# A minibinder against the acetylase RimI from Chitinimonas

The starting design is an 83-residue helical minibinder set against ribosomal protein S18 acetylase RimI from Chitinimonas, possibly a single domain of it. All structures here, and all verdicts on whether binding rises, falls or holds, come from computation rather than measurement.

Target sequence: MLIRLATPLDAPAWFALRLEALQAQPEAFGSSYAEERDMPLSTVQARLSDPLNRIWVAEQDGVLLGTATARREGFAKSAHRTNLFAMYVKPTARRQGIARRLVDAVIHSARQELAADWLQLSVVSSNQAALALYQQCGFVAWGCQPDALRVDGRSYDETQLVLDLRTR

Starting design: SNLFDYARAPKLNEDELRERLIEMVSRLMDGTVSATEAERFLDALTEEQREILLRIAAELGKEDEEIRHFYPVIRQYFESLRR

The predicted pose of the binder on its target:
């Protein structure tokens, strides 16, 4: 099993994994399956080529099992901050340490490639497994966004977490 | 066909390169070959074969949308190998 950066050659496989994630865990992502399902392949390829957008994949036997993204803030005043987005591991590949390895890769990119001082993320407050994982990686909860997402009429709060990369 | 036959890759003629390009793009699209496996095949080609492959990709891309989308990606990959 290999943790590596995705390339534009991964675009079809990564996009399939992304759409699976949006269907399986709609409350975990800000966008929806319906909003992304018709995204042109060229747009996906461009996303994978963006130097501010470090997309990691877990691969085994030629199959993508999980993904996570480190994305730097785009504006100069906030360029010292990076976000962890789009974390997903296939259900059949869970409990193999893949999620932890993807988080470690995102931290590496944020610190080494994007020169960030801070790595931040949001997670649905009821997702205790994800909260525990991020806290074990050194993230500290600092707030809660009430009513952060609504999916099929149901409201979800999100916990805000941050990792101080200056001390790592 | 077998993208992993790297010993034969530098011996492939133009018709065989056409077949491998079609297969590589199709299998990248359906997830039965990885980007890493595709890169290993592309790495094994000679510089002359890479030029031929790009010409074939440009030609086929006129009628095949999937190959058309992969042409610039493959070209950029070959350019990265020259750096």
């Amino acid at each position: 099993m290999l943790i590596r950066l995705a390339t534009p050659l991964d675009a079809p496989a990564w996009f399939a994994l992304r759409l699976e994630a949006l269907q399986a865990q709609p409350e975990a992502f800000g966008s929806s399956y319906a909003e992304e399902r018709d995204m042109p392949l060229s747009t996906v390829q461009a996303r994978l080529s963006d130097p501010l957008n470090r997309i990691w994949v877990a691969e085994q036997d030629g199959v993508l099992l999980g993904t996570a993204t480190a994305r730097r803030e785009g504006f100069a005043k906030s360029a010292h901050r990076t976000n962890l987005f789009a974390m997903y591991v296939k259900p059949t590949a869970r409990r193999q340490g893949i999620a932890r390895r993807l988080v470690d890769a995102v931290i590496h990119s944020a610190r080494q490639e994007l020169a960030a001082d801070w790595l931040q993320l949001s997670v649905v407050s009821s997702n205790q497994a994800a909260l525990a994982l991020y806290q074990q990686c050194g993230f500290v909860a600092w707030g809660c966004q009430p009513d952060a997402l609504r999916v099929d009429g149901r409201s979800y709060d999100e916990t805000q977490l941050v990792l101080d990369l200056r001390t790592r | 066909s077998n993208l992993f036959d790297y010993a034969r890759a530098p011996k492939l003629n133009e018709d065989e390169l056409r077949e491998r390009l079609i297969e590589m793009v199709s299998r990248l699209m359906d997830g039965t070959v990885s980007a890493t496996e595709a890169e290993r095949f592309l790495d094994a080609l000679t510089e002359e074969q890479r030029e031929i492959l790009l010409r074939i990709a440009a030609e086929l891309g006129k009628e095949d949308e999937e190959i058309r989308h992969f042409y610039p990606v493959i070209r950029q990959y070959f350019e990265s190998l020259r750096r």

The binder covers a largely nonpolar patch formed by the target's helical residues P8, L9, P12 and L41. Its helix 1 supplies M29, and its helix 4 supplies H69, F70 and V73. On binder helix 2, A35 and E39 lie against target L9, while T36 hydrogen-bonds to E59 on a target strand. Binder S34 rests on a target loop at G62.

Each mutant is built on the current lead, initially the starting design, and compared with it. All replacements are in the binder.

## A35->G and E37->L

A35 sits against target L9 and D10, while E37, also on helix 2, has no lasting target contact. Predicted affinity is about unchanged, and the lead stays.

G35 makes a backbone hydrogen bond to target D10, and L37 grazes target G62. Binder L28, T36 and E39 settle against target L9, R4 and T7, respectively. These gains may offset the lost alanine methyl.

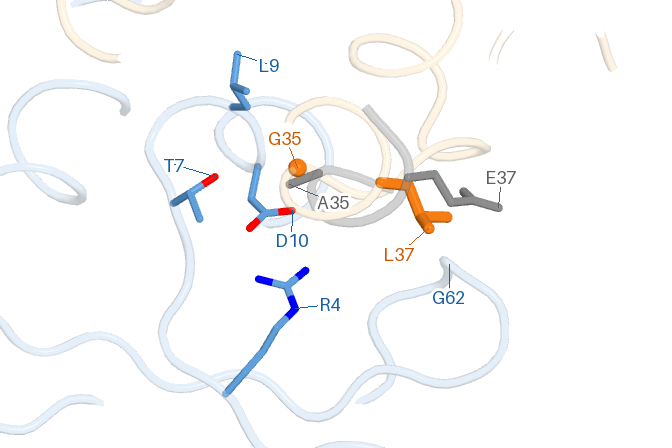
A35->G and E37->L near target R4, T7, L9, D10 and G62, with old side chains gray, new ones orange and target residues blue. Throughout, dashed lines are the polar contacts of just the one model drawn; some don't hold up in repeat predictions, and the text doesn't count them.

## A35->S and F70->I

A35 meets target L9 and D10, and the F70 ring lies against target L9, P12 and L41. This mutant is expected to be a much weaker binder.

It cannot be placed reliably on the target. A shorter, branched isoleucine may fail to span the patch as the ring does, though the serine could also contribute.

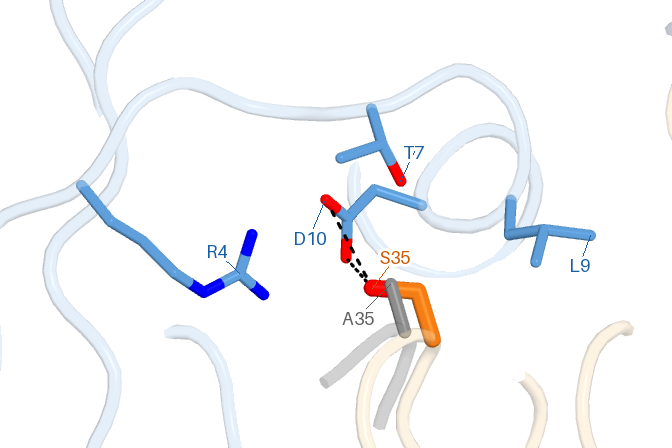
A35->S with target R4, T7, L9 and D10.

## L28->V, H69->R and F70->W

L28, on helix 1, brushes target L9 and P12. H69 touches target L41 and makes a backbone hydrogen bond to target Q45, next to F70 on the nonpolar patch. Predicted affinity falls sharply.

No dependable binding mode emerges. Tryptophan may be too bulky and arginine poorly suited to a leucine neighbor, but the three effects cannot be separated.

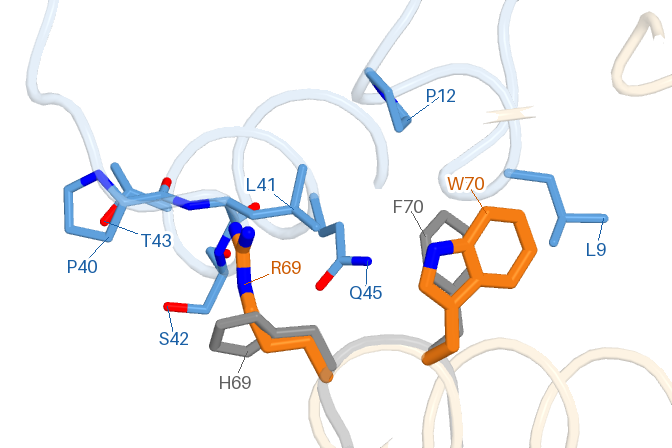
F70->W and H69->R, overlaid on the lead's pose, with target L9, P12, L41 and Q45.

## A35->T and E39->Q

Both original residues contact target L9, and A35 also reaches target D10. The mutant scores below the current lead.

T35 and Q39 preserve those contacts, and T35 adds a hydrogen bond to target D10. The contacts do not explain the decline, and an extra hydrogen bond evidently need not improve the prediction.

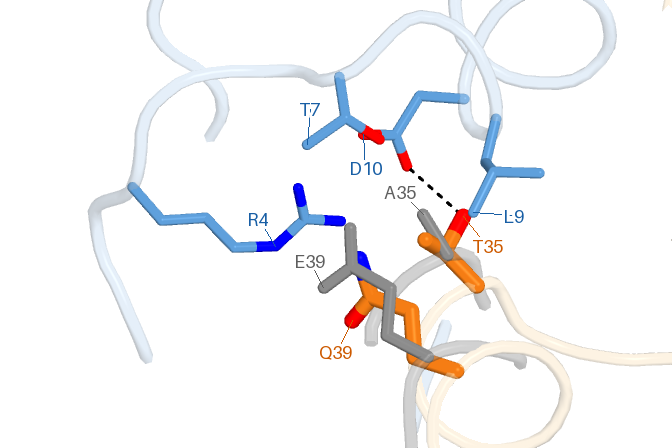
A35->T and E39->Q beside target R4, T7, L9 and D10.

## M29->Q and A35->Y

M29 lies against target P12 and L41, and A35 against target L9 and D10. The pair of replacements is computed to be strongly unfavorable.

The binder's position becomes uncertain. Glutamine brings a polar amide to a nonpolar surface, and tyrosine may not fit where a methyl did. Either could be responsible.

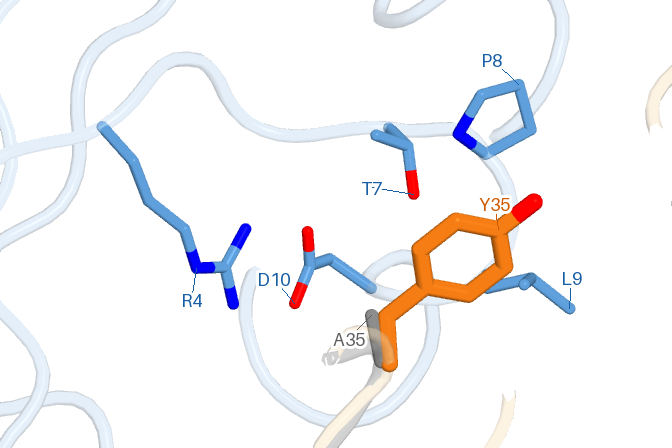
A35->Y, overlaid on the lead's pose, near target T7, L9 and D10.

## L28->F, E39->T and L42->M

L28 and helix 2's L42 touch target L9 lightly, with L28 also skimming target P12. E39 meets target L9 more fully. The mutant scores far below the current lead.

The model gives no trustworthy complex. Both leucines contact the target so little that their role may be to shape the binder's own core, which these replacements could disturb.

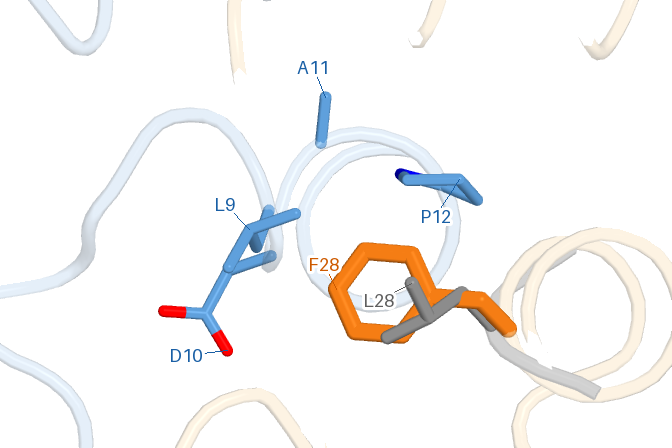
L28->F, overlaid on the lead's pose, near target L9, D10, A11 and P12.

## A35->N and T36->R

These neighbors open helix 2, with A35 against target L9 and D10 and T36 hydrogen-bonded to target E59. Predicted affinity falls steeply.

No pose is well supported. Arginine could in principle pair with target E59, but target R4 is nearby and might repel it. Asparagine may also crowd the alanine's site.

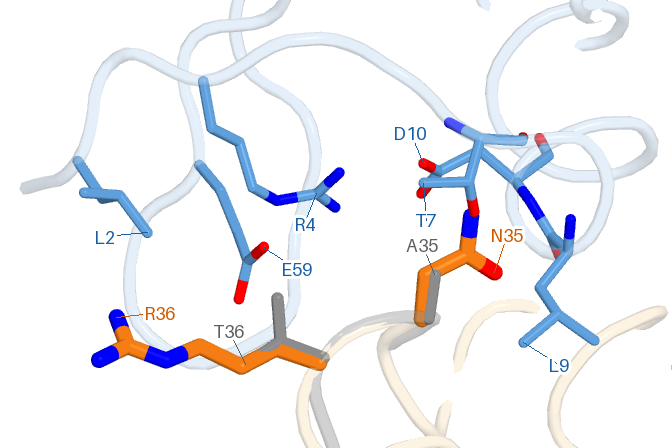
A35->N and T36->R, overlaid on the lead's pose, with target R4, L9, D10 and E59.

## M29->I and V73->A

M29 covers target P12 and L41, while V73 contacts target P8, L9 and Q45. A much weaker binder is expected.

The mutant has no convincing placement. Both new residues are hydrophobic, so reach and shape are the likely problem, as each is shorter than the residue it replaces.

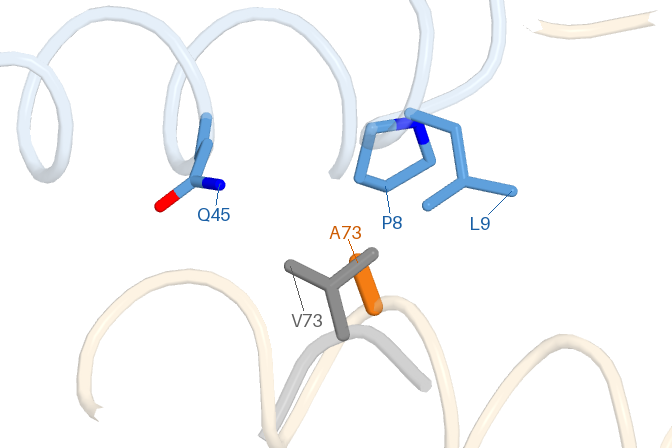
V73->A with target P8, L9 and Q45.

## L28->Y and T36->Q

L28 sits at the edge of target L9 and P12, and T36 supplies the hydrogen bond to target E59. The combination is computed to be very unfavorable.

Its docking is unresolved. A ring at position 28 again accompanies a large drop, suggesting limited room, although glutamine may also miss the threonine's hydrogen bond.

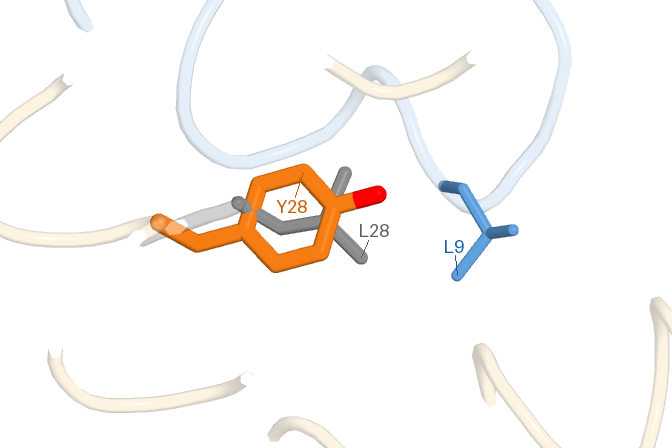
L28->Y near target L9.

## L28->I, E39->R and F70->M

All three original residues border target L9, L28 only lightly. L28 also skims target P12, and F70 covers target P12 and L41. This mutant scores well below the current lead.

There is no reliable complex to inspect. Flexible methionine may be a poor substitute for the flat ring, but the charge reversal and the altered branching are also suspects.

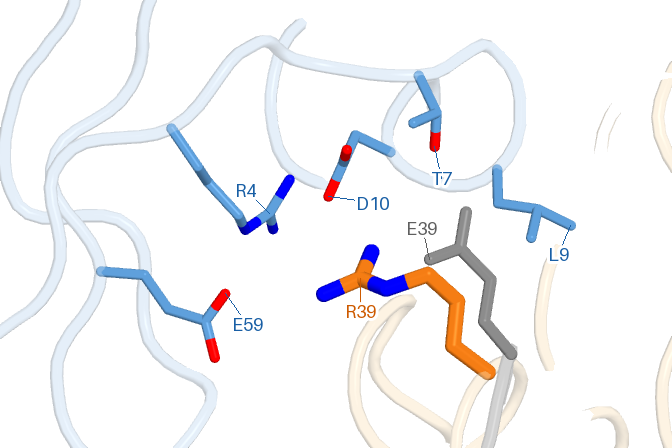
E39->R with target R4, T7, L9, D10 and E59.

## L28->A and A35->G

L28 grazes target L9 and P12, and A35 rests on target L9 and D10. With both side chains trimmed, predicted affinity falls a long way.

The binder finds no settled pose. Since A35->G is tolerated alongside E37->L, suspicion falls mainly on L28->A, which could leave a cavity beneath the binding face.

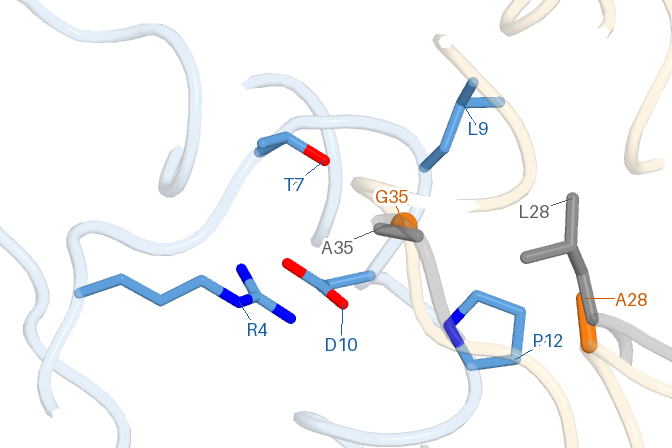
A35->G and L28->A near target L9, D10 and P12.

## R27->G and H69->V

R27, on helix 1, has no persistent target contact. H69 touches target L41 and bonds through the backbone to target Q45. The mutant is expected to be a stronger binder and becomes the current lead, carrying both replacements forward.

V69 keeps the contact with target L41 without the hydrogen bond, and G27 stays clear of the target. A compact nonpolar side chain may suit the leucine better than histidine does, though an indirect effect of G27 is not excluded.

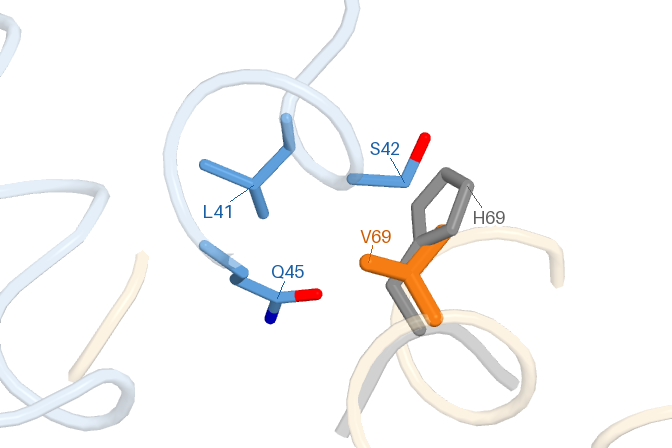
H69->V with target L41, S42 and Q45.

## M29->V and F70->Y

M29 and F70 share target P12 and L41, and F70 also meets target L9. The result scores far below the current lead.

V29 only skims its former partners. Y70 retains target L9 and L41 but loses target P12, while V69 picks up target S42. Poorer coverage of target P12 is a plausible cause, with both replacements implicated.

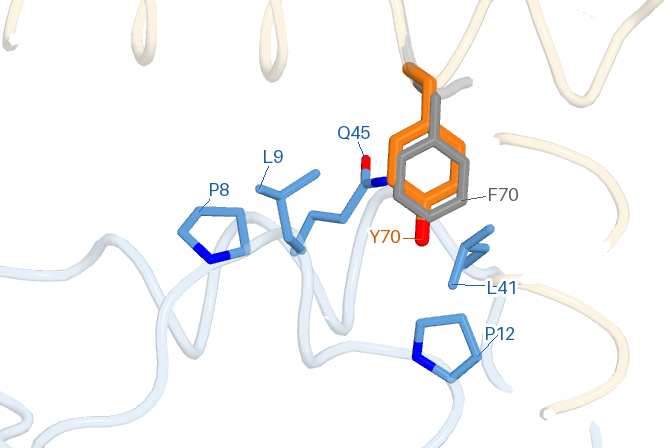
F70->Y with target P8, L9, P12, L41 and Q45.

## V69->I and V73->D

On helix 4, V69 touches target L41, and V73 touches target P8, L9 and Q45. These replacements are computed to be highly unfavorable.

No credible bound arrangement appears. Burying a carboxylate against proline and leucine is probably costly, making aspartate a likelier cause than the conservative isoleucine.

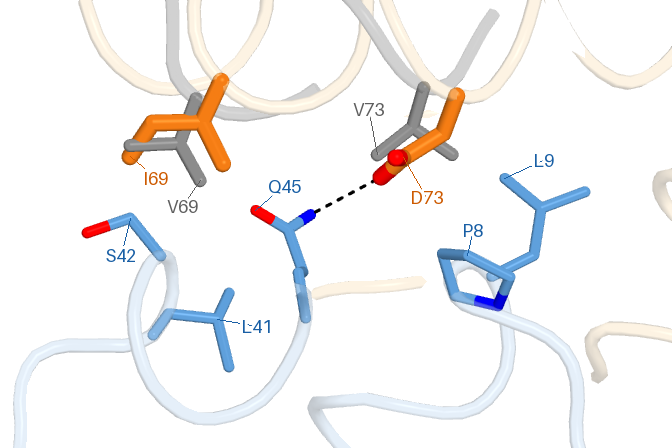
V73->D and V69->I with target P8, L9, L41, S42 and Q45.

## A7->E, R50->Q and Y77->T

A7 is in a loop, R50 on helix 3 and Y77 on helix 4, and none contacts the target steadily. Predicted affinity rises, and the current lead takes on all three replacements.

E7 and Q50 remain off the interface, while T77 brushes target L9. Binder T36 gains a hydrogen bond to target R4, and E39 loosens its contact with target L9. A subtle reseating of the binder could explain the gain, but no single replacement can be credited.

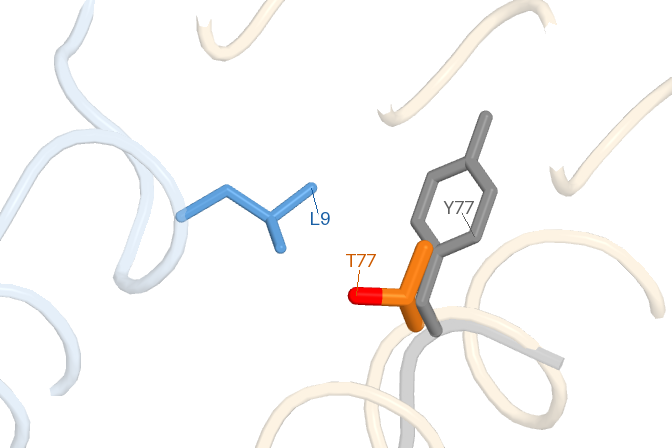
Y77->T near target L9.

## A58->G and V73->A

A58, on helix 3, has no regular target partner, whereas V73 meets target P8, L9 and Q45. The mutant is expected to be a weaker binder.

A73 retains only target P8, and G58 stays off the target. Binder Q76 gains a hydrogen bond to target S49, apparently too little to repay the lost packing. Glycine may also loosen helix 3.

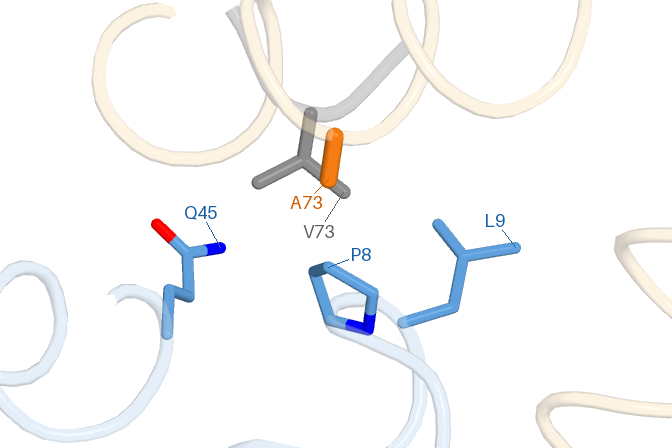
V73->A beside target P8, L9 and Q45.

## L28->Y, T36->Y and V73->Y

L28 skims target L9 and P12, T36 hydrogen-bonds to target R4 and E59, and V73 sits among target P8, L9 and Q45. Predicted affinity falls heavily.

The complex is no longer modelled with confidence. Three large rings in place of smaller side chains probably crowd the binding face.

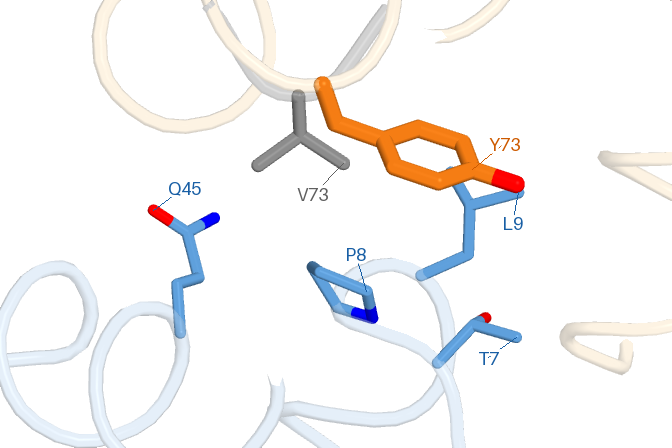
V73->Y, overlaid on the lead's pose, with target T7, P8, L9 and Q45.

## E39->Y, V73->N and Q76->S

E39 now only grazes target L9, which V73 contacts along with target P8 and Q45. Q76 lightly touches target P8 and S49. The mutant scores far below the current lead.

Y39 still only grazes target L9, N73 loses it while keeping target P8 and Q45, and S76 falls out of contact. A polar amide at position 73 likely suits the leucine poorly, though the other replacements may add to the loss.

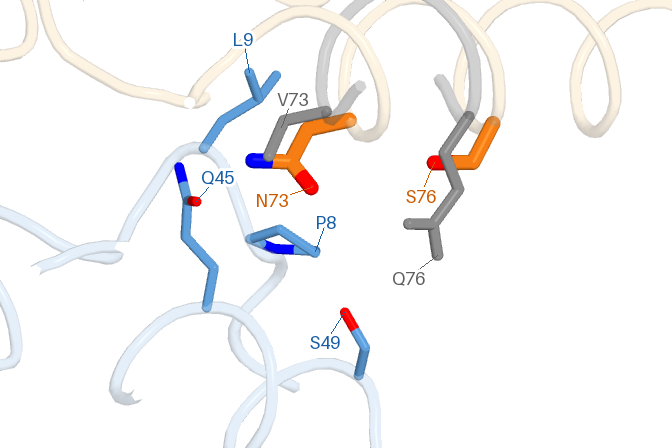
V73->N and Q76->S with target P8, L9, Q45 and S49.

## What this target wants from a binder

The best design carries A7->E, R27->G, R50->Q, H69->V and Y77->T. It is expected to be a much stronger binder than the starting design, and its interface is predicted with confidence.

Final design: SNLFDYERAPKLNEDELRERLIEMVSGLMDGTVSATEAERFLDALTEEQQEILLRIAAELGKEDEEIRVFYPVIRQTFESLRR

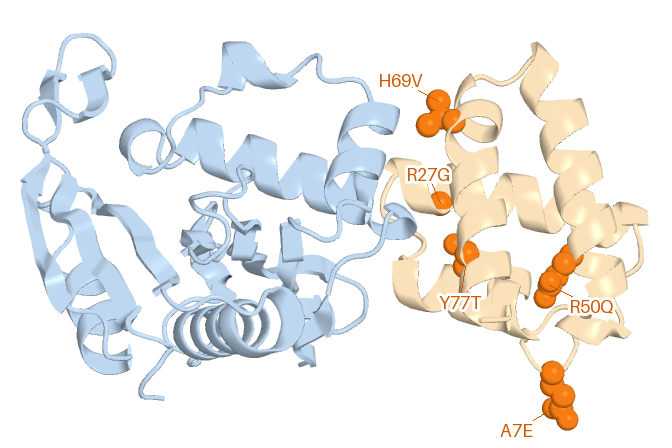
The final complex, with the target pale blue, the binder pale orange and side chains that differ from the start as orange spheres.

The predictions favor close-fitting nonpolar coverage of target P8, L9, P12 and L41. In the binder, that means a long, flexible M29 over target P12 and L41, a plain aromatic F70 reaching those and target L9, and compact valines at positions 69 and 73. At the polar edge, they favor a small residue at binder position 35 beside target D10, S34 against target G62, and T36 hydrogen-bonded to target R4 and E59. Binder L28 appears worth keeping despite its light contact.

Because every mutant combines replacements, the cautions for individual positions are inferences. The predictions disfavor shortening binder M29, replacing F70, placing large rings at positions 28, 35 or 36, and making position 73 smaller, bulkier or polar. They also argue against trading nonpolar packing for an extra hydrogen bond at the rim.